The target is the putative nickel-responsive regulator from Synergistales.

Target sequence: MTTEDRIRRFSVSIPEGLLGEFDQWICEQGLPSRSEALRRLIRDGIARSNWEEEKGTLWGTVTVYFDHRGDGATHLNQLQHDHGHSIICTTHVHVDADHCLEVLVLNGSVQDIKAFLFDLSKIKGIESSMPVVSASETLG

Starting minibinder sequence: GDEEPDIEIDIRVPKRGYSREQVALAAALALREVRKFLDRRGPYRAKARVEETDDLVRIRLEVWLL

The predicted pose of the binder on its target:
């Protein structure tokens, strides 16, 4: 229940060319409206600020791709054990006979998430995506 | 006969210590990343099974590439 979450309306002035670029980006992202796009951009800006100031909590995802038989798989398992408090969800994808993909959903303090990502960056033999972070405390 | 799936996906969201909204958001985020992965591999068909226990929400996907 979101009893304190009210919708407020406001307006903005945007150069015509920039607005055209915005509408094209909205289409490419599959977003339903300018309002939803703006809400996403506002949340992303807040997440970046929290990240830079090392305050608050964030949600994030990171995707890792690896050969399940290699040393990277063992190190990744240890990492997940060591950082279990920040990993709210694990997703395992059996890509083919030799390769796995895992999606890790993170929730925690900025400090804890940075520590996890630092440790992840040190594991050899895996490929990881750029982390995606959000400051949302509500579902979109 | 039935064909084996090309890709199998297992999403596990622990419930302990999390609100129902947090569990739903985590599942949604995981599914969004899985969809990005699958979309890059071309058209596909998928079957989903959702199981919920006291401790866990589990979403299993079987995927056939077309």
């Amino acid at each position: 229940m979101t009893t304190e979450d009210r919708i407020r309306r406001f307006s903005v002035s945007i150069p015509e060319g920039l607005l055209g670029e915005f509408d094209q980006w909205i289409c490419e992202q599959g977003l339903p409206s300018r309002s939803e796009a703006l809400r996403r951009l506002i949340r992303d800006g807040i997440a970046r600020s929290n990240w830079e100031e090392e305050k608050g909590t964030l949600w994030g995802t990171v995707t890792v791709y690896f050969d399940h038989r290699g040393d990277g798989a063992t190190h990744l398992n240890q990492l997940q054990h060591d950082h279990g408090h920040s990993i709210i969800c694990t997703t395992h994808v059996h890509v083919d006979a030799d390769h796995c993909l895992e999606v890790l959903v993170l929730n925690g303090s900025v400090q804890d998430i940075k520590a996890f990502l630092f440790d992840l960056s040190k594991i050899k033999g895996i490929e990881s995506s750029m982390p995606v972070v959000s400051a949302s405390e509500t579902l979109g | 006969g039935d064909e084996e799936p090309d890709i199998e996906i297992d999403i596990r969201v622990p419930k302990r210590g999390y609100s129902r909204e947090q569990v739903a958001l985590a599942a949604a985020l995981a599914l969004r990343e899985v969809r990005k992965f699958l979309d890059r591999r071309g058209p596909y068909r998928a079957k989903a099974r959702v199981e919920e226990t006291d401790d866990l929400v589990r979403i299993r996907l079987e995927v056939w590439l077309l």

All the structures and binding outcomes described here come from computation, not from measurement.

## Design 1

Q: Would the Ala24→Thr + Glu33→Trp variant be expected to hurt the binder's grip on the target?

A: Yes, it is predicted to weaken binding. Both swaps fall in the binder's first helix, where Glu33 rests against target Thr61 and Val103, while Ala24 only grazes target Leu139. The variant cannot be placed reliably on the target. Tryptophan's double ring may be too bulky here, though either swap could be responsible. The starting design remains the parent sequence, the one that receives the next swaps.

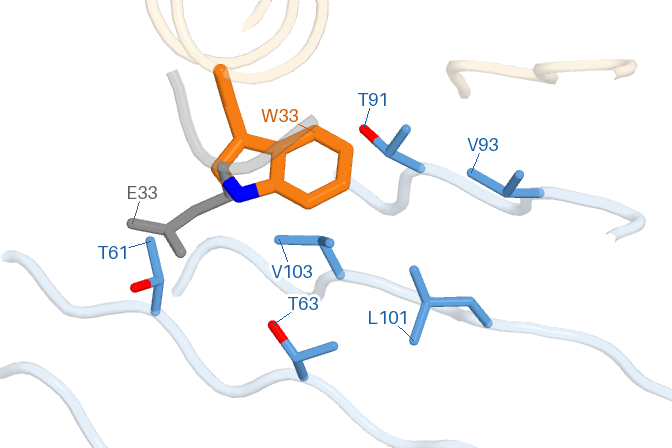
Binder Glu33→Trp, with the old side chain in gray, the new one in orange, and target residues including Thr61 and Val103 in blue. These views use one predicted model apiece and draw its polar contacts as dashes; a bond that most other predictions lack is treated as absent in the text.

## Design 2

Q: Is the Ile11→Tyr + Gln22→Val variant likely to gain or lose affinity for the target?

A: It is predicted to lose a great deal. Binder Ile11, on the first strand, leans on target Thr91, and binder Gln22 meets target Trp59. No dependable binding arrangement emerges for the variant. Tyrosine may crowd the strand contact, and valine, which branches close to the backbone, generally suits helices poorly. Neither swap is kept.

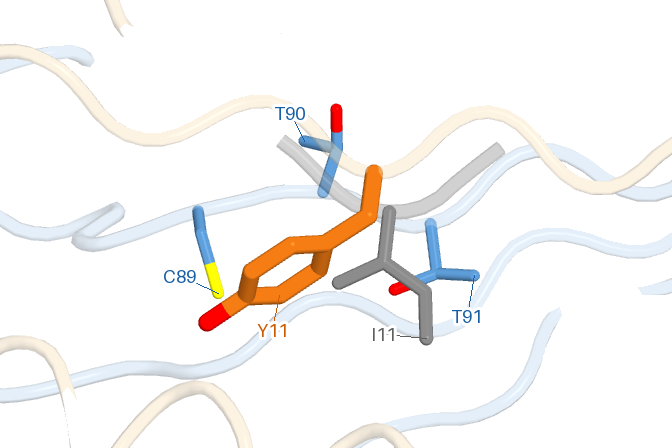
Binder Ile11→Tyr beside target Cys89, Thr90 and Thr91.

## Design 3

Q: Could you tell me whether Gln22→Val + Glu33→Ile loses or gains affinity relative to the parent sequence?

A: It loses heavily in predicted affinity and is discarded. The parent's Gln22 and Glu33 lie against target Trp59 and Val103, respectively, but the variant's position is uncertain. Both swaps replace a flexible, polar-tipped side chain with a stiffer, branched one, which may follow the target's sheet less easily.

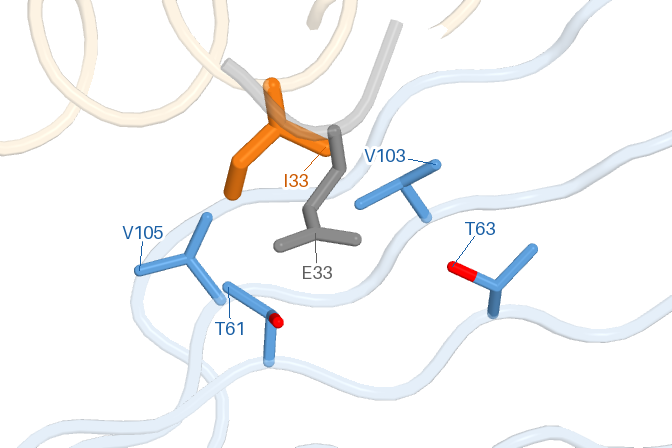
Binder Glu33→Ile with target Thr61, Thr63, Val103 and Val105.

## Design 4

Q: Is Tyr18→Ser + Val34→Leu predicted to be an improvement on the parent sequence?

A: No, the two are roughly equal. In the binder's loop, Tyr18 lies against target Ile88, which the small serine hardly reaches. In the binder's helix, Val34 only brushes target Thr91, whereas the longer leucine settles against both Thr91 and Val103. Binder Leu25 and Leu29 also pick up target Glu137. The gains and the loss may cancel, or none may matter much. The parent sequence stays.

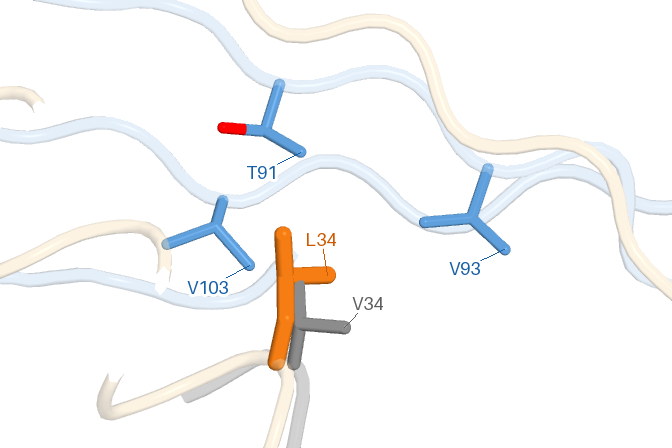
Binder Val34→Leu near target Thr91, Val93 and Val103.

## Design 5

Q: Would one anticipate Tyr18→Ile + Glu33→Tyr to bind less well than the parent sequence?

A: Yes, far weaker binding is predicted, and the pair is dropped. Binder Tyr18 normally touches target Ile88, and binder Glu33 touches target Thr61 and Val103. The variant yields no trustworthy complex for comparison. Since position 18 accepts serine in design 4, the ring at 33 is the likelier cause, although isoleucine could disturb the loop in its own way.

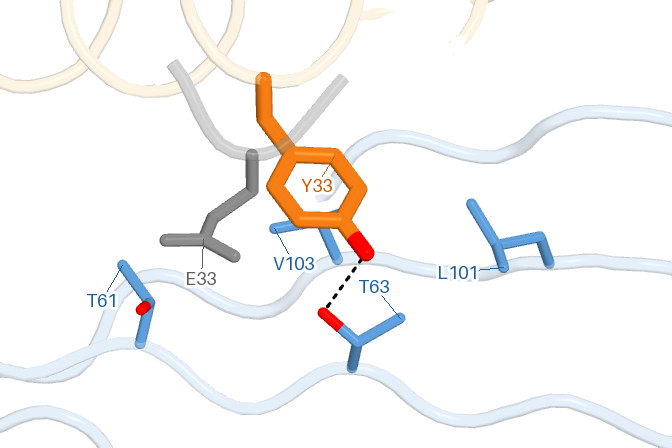
Binder Glu33→Tyr among target Thr61, Thr63, Leu101 and Val103.

## Design 6

Q: Is binding impaired by Ile7→Val + Leu29→His?

A: Yes, modelled binding is severely impaired. Binder Ile7 only skims target Val93 and His94, but binder Leu29 sits on the hydrophobic patch formed by target Trp59 and Val105. A polar histidine plausibly suits that patch poorly, though the variant has no clear placement to confirm it. The parent sequence is unchanged.

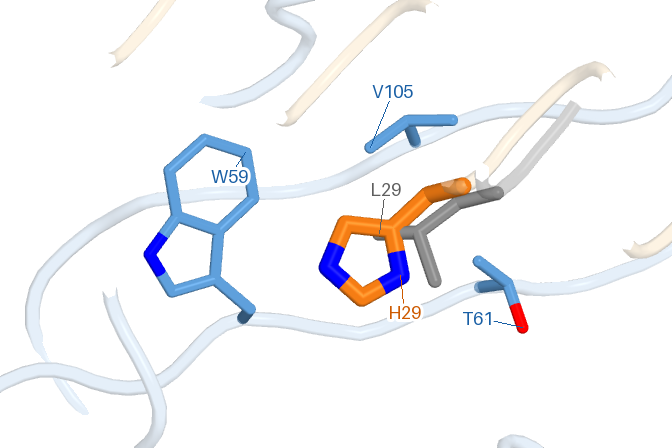
Binder Leu29→His with target Trp59, Thr61 and Val105.

## Design 7

Q: Would Leu25→Phe + Leu29→Phe hurt the binder's grip on the target?

A: Yes, it would greatly weaken predicted binding, so both leucines stay. They lie one helical turn apart and share target Trp59, with binder Leu25 also reaching target Leu139 and binder Leu29 reaching target Val105. The variant finds no convincing fit. Phenylalanine is hydrophobic too, which suggests that size and shape matter at one or both positions.

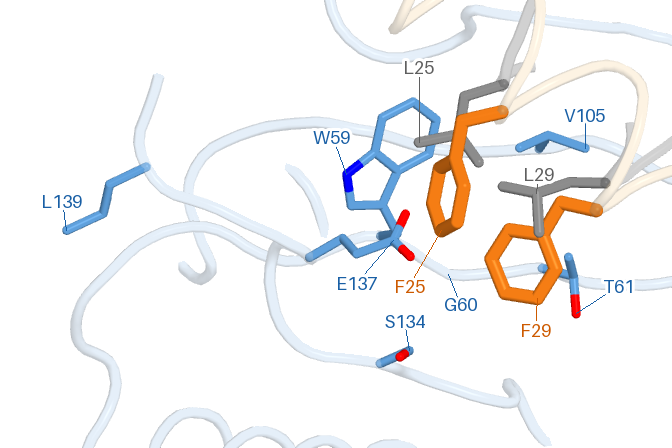
Binder Leu25→Phe + Leu29→Phe near target Trp59, Val105 and Leu139.

## Design 8

Q: Should Leu29→Pro + Ala30→Ile be expected to gain or lose affinity?

A: It is expected to lose affinity by a wide margin, and is set aside. Where it would sit on the target is unclear. Proline tends to break helices and lacks the reach of binder Leu29 toward target Trp59 and Val105. Binder Ala30 lightly touches target Cys89, Thr91, Val103 and Val105, so there may also be too little room for isoleucine.

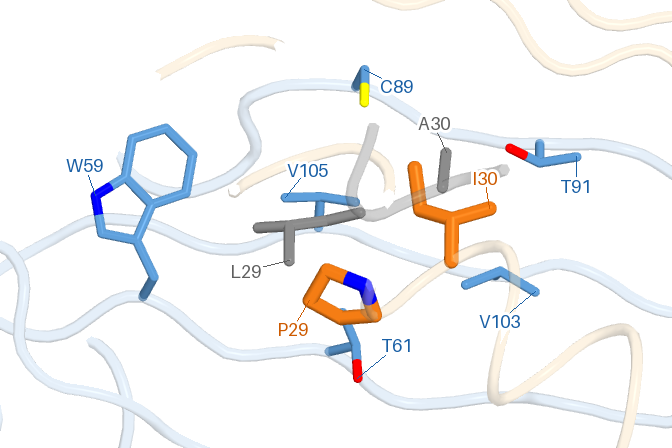
Binder Leu29→Pro + Ala30→Ile with target Trp59, Cys89, Thr91, Val103 and Val105.

## Design 9

Q: Could you tell me whether Ile9→Val + Tyr18→Met loses or gains affinity relative to the parent sequence?

A: It gains predicted affinity and becomes the parent sequence. Both new side chains are hydrophobic and keep the old partners: binder Val9 meets target Val93, and binder Met18 meets target Ile88. Elsewhere, binder Pro14 gains target Cys89, while binder Ala26 and Phe37 lose target Ile88 and Val93, respectively. These mixed changes do not clearly explain the gain.

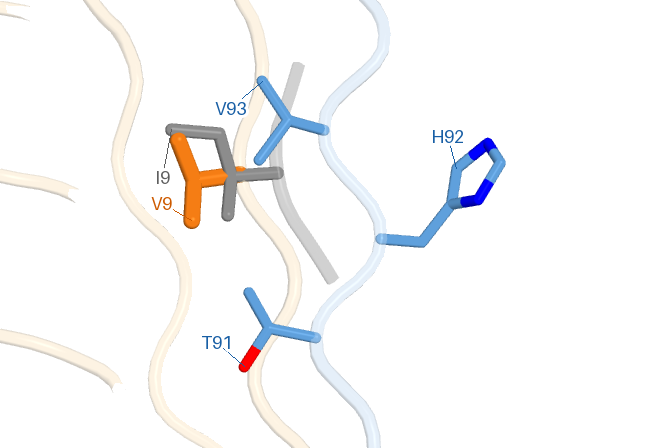
Binder Ile9→Val beside target Thr91, His92 and Val93.

## Design 10

Q: Is Val9→Trp + Arg12→Tyr predicted to improve on the parent sequence?

A: No, it is a large step backward and is not kept. In the parent, binder Val9 touches target Val93, and binder Arg12 forms a backbone-to-backbone hydrogen bond with target Thr90, as paired strands do. The variant's contacts cannot be assigned reliably. The large rings, particularly tryptophan in place of a compact valine, may obstruct that pairing.

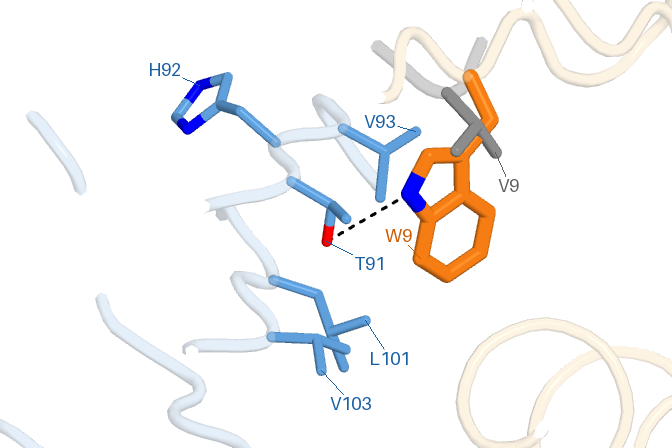
Binder Val9→Trp near target Thr91, Val93, Leu101 and Val103.

## Design 11

Q: Would one anticipate weaker binding from Glu21→Leu + Glu33→Tyr than from the parent sequence?

A: Yes, much weaker binding is expected, so the parent sequence stands. No well-defined complex is obtained. Binder Glu21 has no lasting contact to lose, whereas binder Glu33 lies on target Thr61 and Val103. Together with design 5, this points toward tyrosine fitting poorly at 33, although neither design tests it alone.

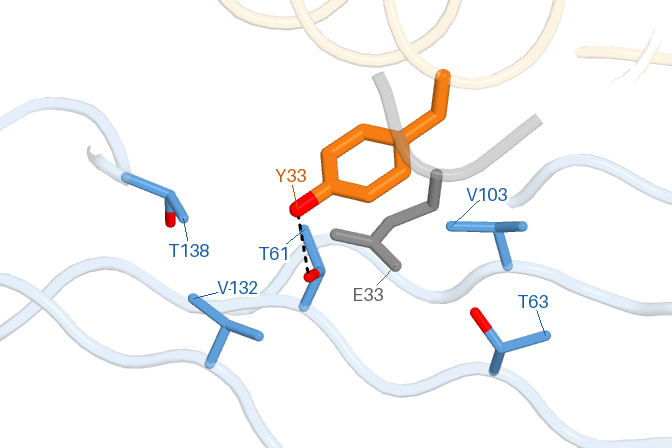
Binder Glu33→Tyr with target Thr61, Thr63, Val103 and Val132.

## Design 12

Q: Is binding impaired by Arg32→Met + Glu33→Thr?

A: Yes, computed binding is badly impaired, and both swaps are dropped. Binder Arg32 just brushes target Val132, while methionine finds no consistent partner. Binder Thr33 keeps target Val103 but loses Thr61, and binder Pro14 loses target Cys89. Threonine is small, so bulk alone cannot explain the pattern at 33. Glutamate's reach, charge or preference for helices may matter.

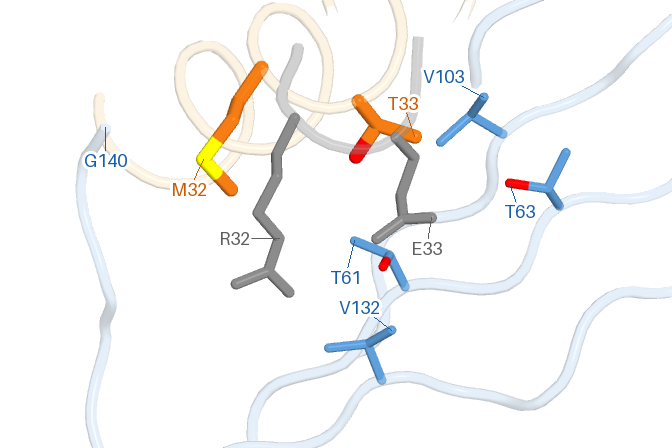
Binder Arg32→Met + Glu33→Thr near target Thr61, Val103 and Val132.

## Design 13

Q: Would Val9→Leu + Leu25→Tyr hurt the binder's grip?

A: Yes, it is predicted to weaken binding. Binder Leu9 still meets target Val93, and binder Tyr25 keeps target Trp59 while adding Glu137. Binder Arg16 gains a hydrogen bond to the backbone of target Ile87, and binder Glu21 and Ala26 reach target Leu139 and Trp59, respectively. However, the backbone hydrogen bond between binder Glu8 and target His94 disappears, perhaps a sign of strained strand pairing that outweighs the additions. The parent sequence stays.

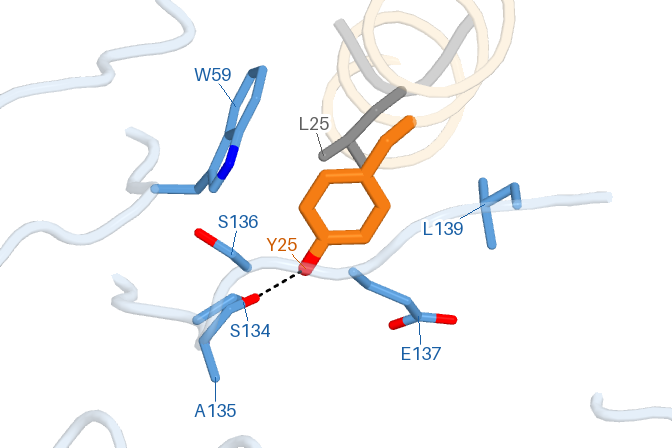
Binder Leu25→Tyr with target Trp59, Glu137 and Leu139.

## Design 14

Q: Is Glu8→Pro + Glu21→Arg likely to gain or lose affinity?

A: Likely neither; predicted affinity holds, and the swaps are not adopted. Binder Pro8 preserves the backbone hydrogen bond with target His94 and also nestles against that residue. Proline has no amide hydrogen to donate, but its carbonyl can still accept a bond. Binder position 21 has no stable partner with either charge.

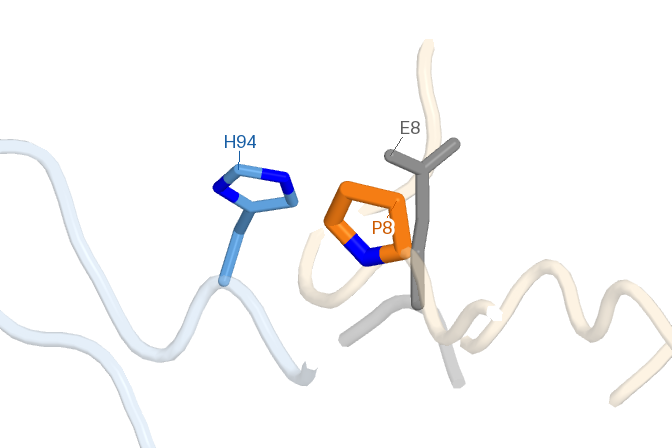
Binder Glu8→Pro beside target His94.

## Design 15

Q: Could you say whether Ile7→Tyr + Ile11→Leu loses or gains affinity relative to the parent sequence?

A: It gains computed affinity, and both swaps join the parent sequence. Binder Ile7 only grazes target Val93, His94 and Val95, whereas tyrosine rests against Val95. Binder Leu11 maintains the contact with target Thr91, and binder Ala26 gains target Trp59. The broad ring may cover hydrophobic surface that isoleucine misses, though leucine could contribute too.

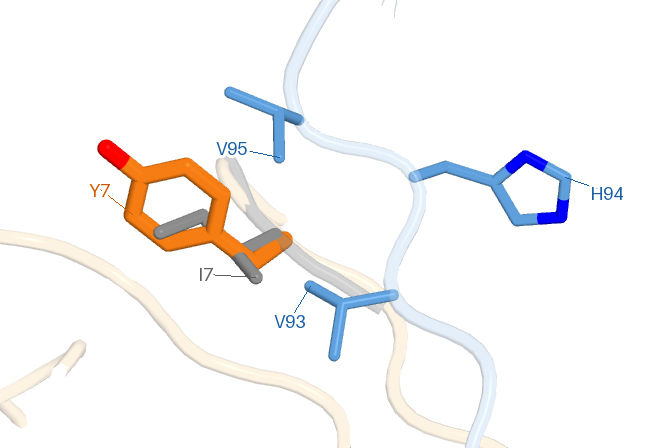
Binder Ile7→Tyr with target Val93, His94 and Val95.

## Design 16

Q: Is Pro14→Lys + Met18→Tyr predicted to be an improvement on the parent sequence?

A: Yes, it is an improvement, and it becomes the parent sequence. Binder Pro14 simply touches target Cys89. Lysine instead hydrogen-bonds to the backbones of target Gly84 and Ile87, lies along Ile87 and Ile88, and pairs backbone to backbone with Ile88. Its amine and backbone NH, both absent in proline, plausibly enable these bonds.

The restored binder Tyr18 keeps target Ile88 and adds Asn107, while binder Leu11 and Ala26 gain target Cys89 and Ile88, respectively. The contributions of the two swaps cannot be separated.

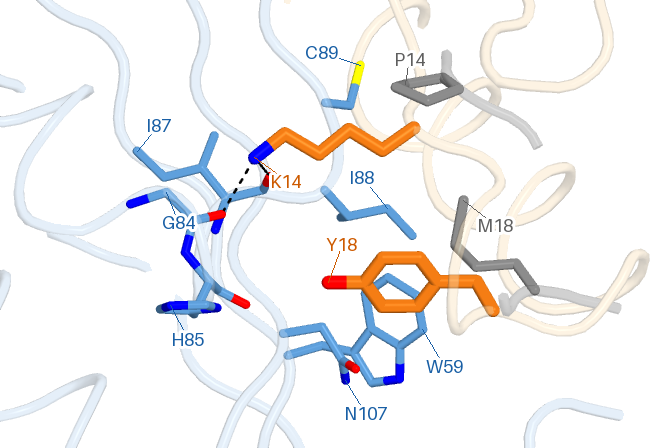
Binder Pro14→Lys + Met18→Tyr near target Gly84, Ile87, Ile88, Cys89 and Asn107.

## Design 17

Q: Would one anticipate Gln22→Glu + Ala46→Val to bind less well than the parent sequence?

A: No, comparable binding is predicted. Binder Glu22 lies against target Trp59 as glutamine does, probably because their shapes are so alike. Binder position 46, on the second strand, makes no persistent target contact before or after. The parent sequence is retained.

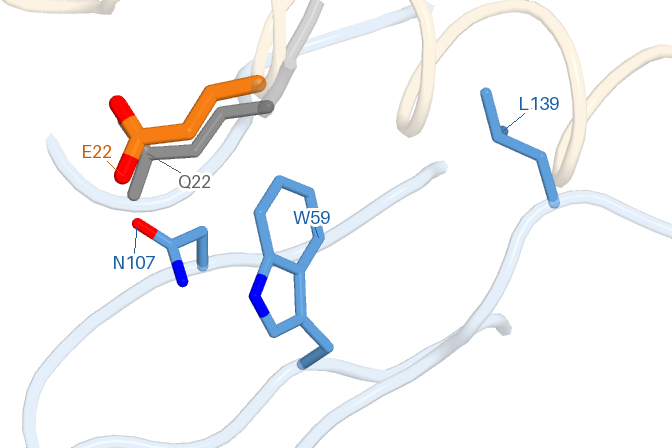
Binder Gln22→Glu with target Trp59, Asn107 and Leu139.

## What the predictions favor

Design 16 is the best overall, with far better predicted binding than the start. Its net changes are Ile7→Tyr + Ile9→Val + Ile11→Leu + Pro14→Lys.

Final sequence: GDEEPDYEVDLRVKKRGYSREQVALAAALALREVRKFLDRRGPYRAKARVEETDDLVRIRLEVWLL

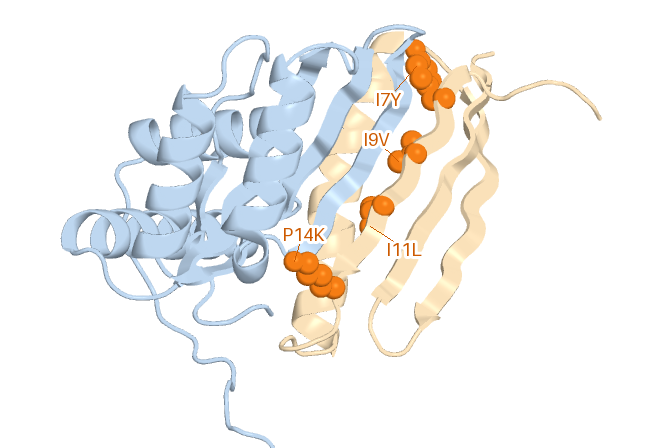
The final complex, with the target in pale blue, the binder in pale orange, and side chains that differ from the start as orange spheres.

The predictions favor a binder strand paired with the target's sheet, joining the backbones of binder Asp10, Arg12 and Lys14 to target His92, Thr90 and Ile88. Along it, the best design has an aromatic ring at 7, aliphatic side chains at 9, 11 and 13, and a hydrogen-bond donor at 14. The binder's loop position 18 appears more tolerant.

On the binder's helix, the favored arrangement places glutamine or glutamate at 22, leucines at 25 and 29, and alanine at 26 around target Trp59. Farther along, binder Glu33 meets target Val103, and binder Phe37 covers target Val95 and Leu101.

Because the swaps come in pairs, individual cautions are inferences. Still, the predictions argue against replacing binder Leu29 or Glu33, putting valine at 22, or placing large rings at 9, 11 or 25. They favor keeping the strand paired and the helix closely fitted over simply adding contacts.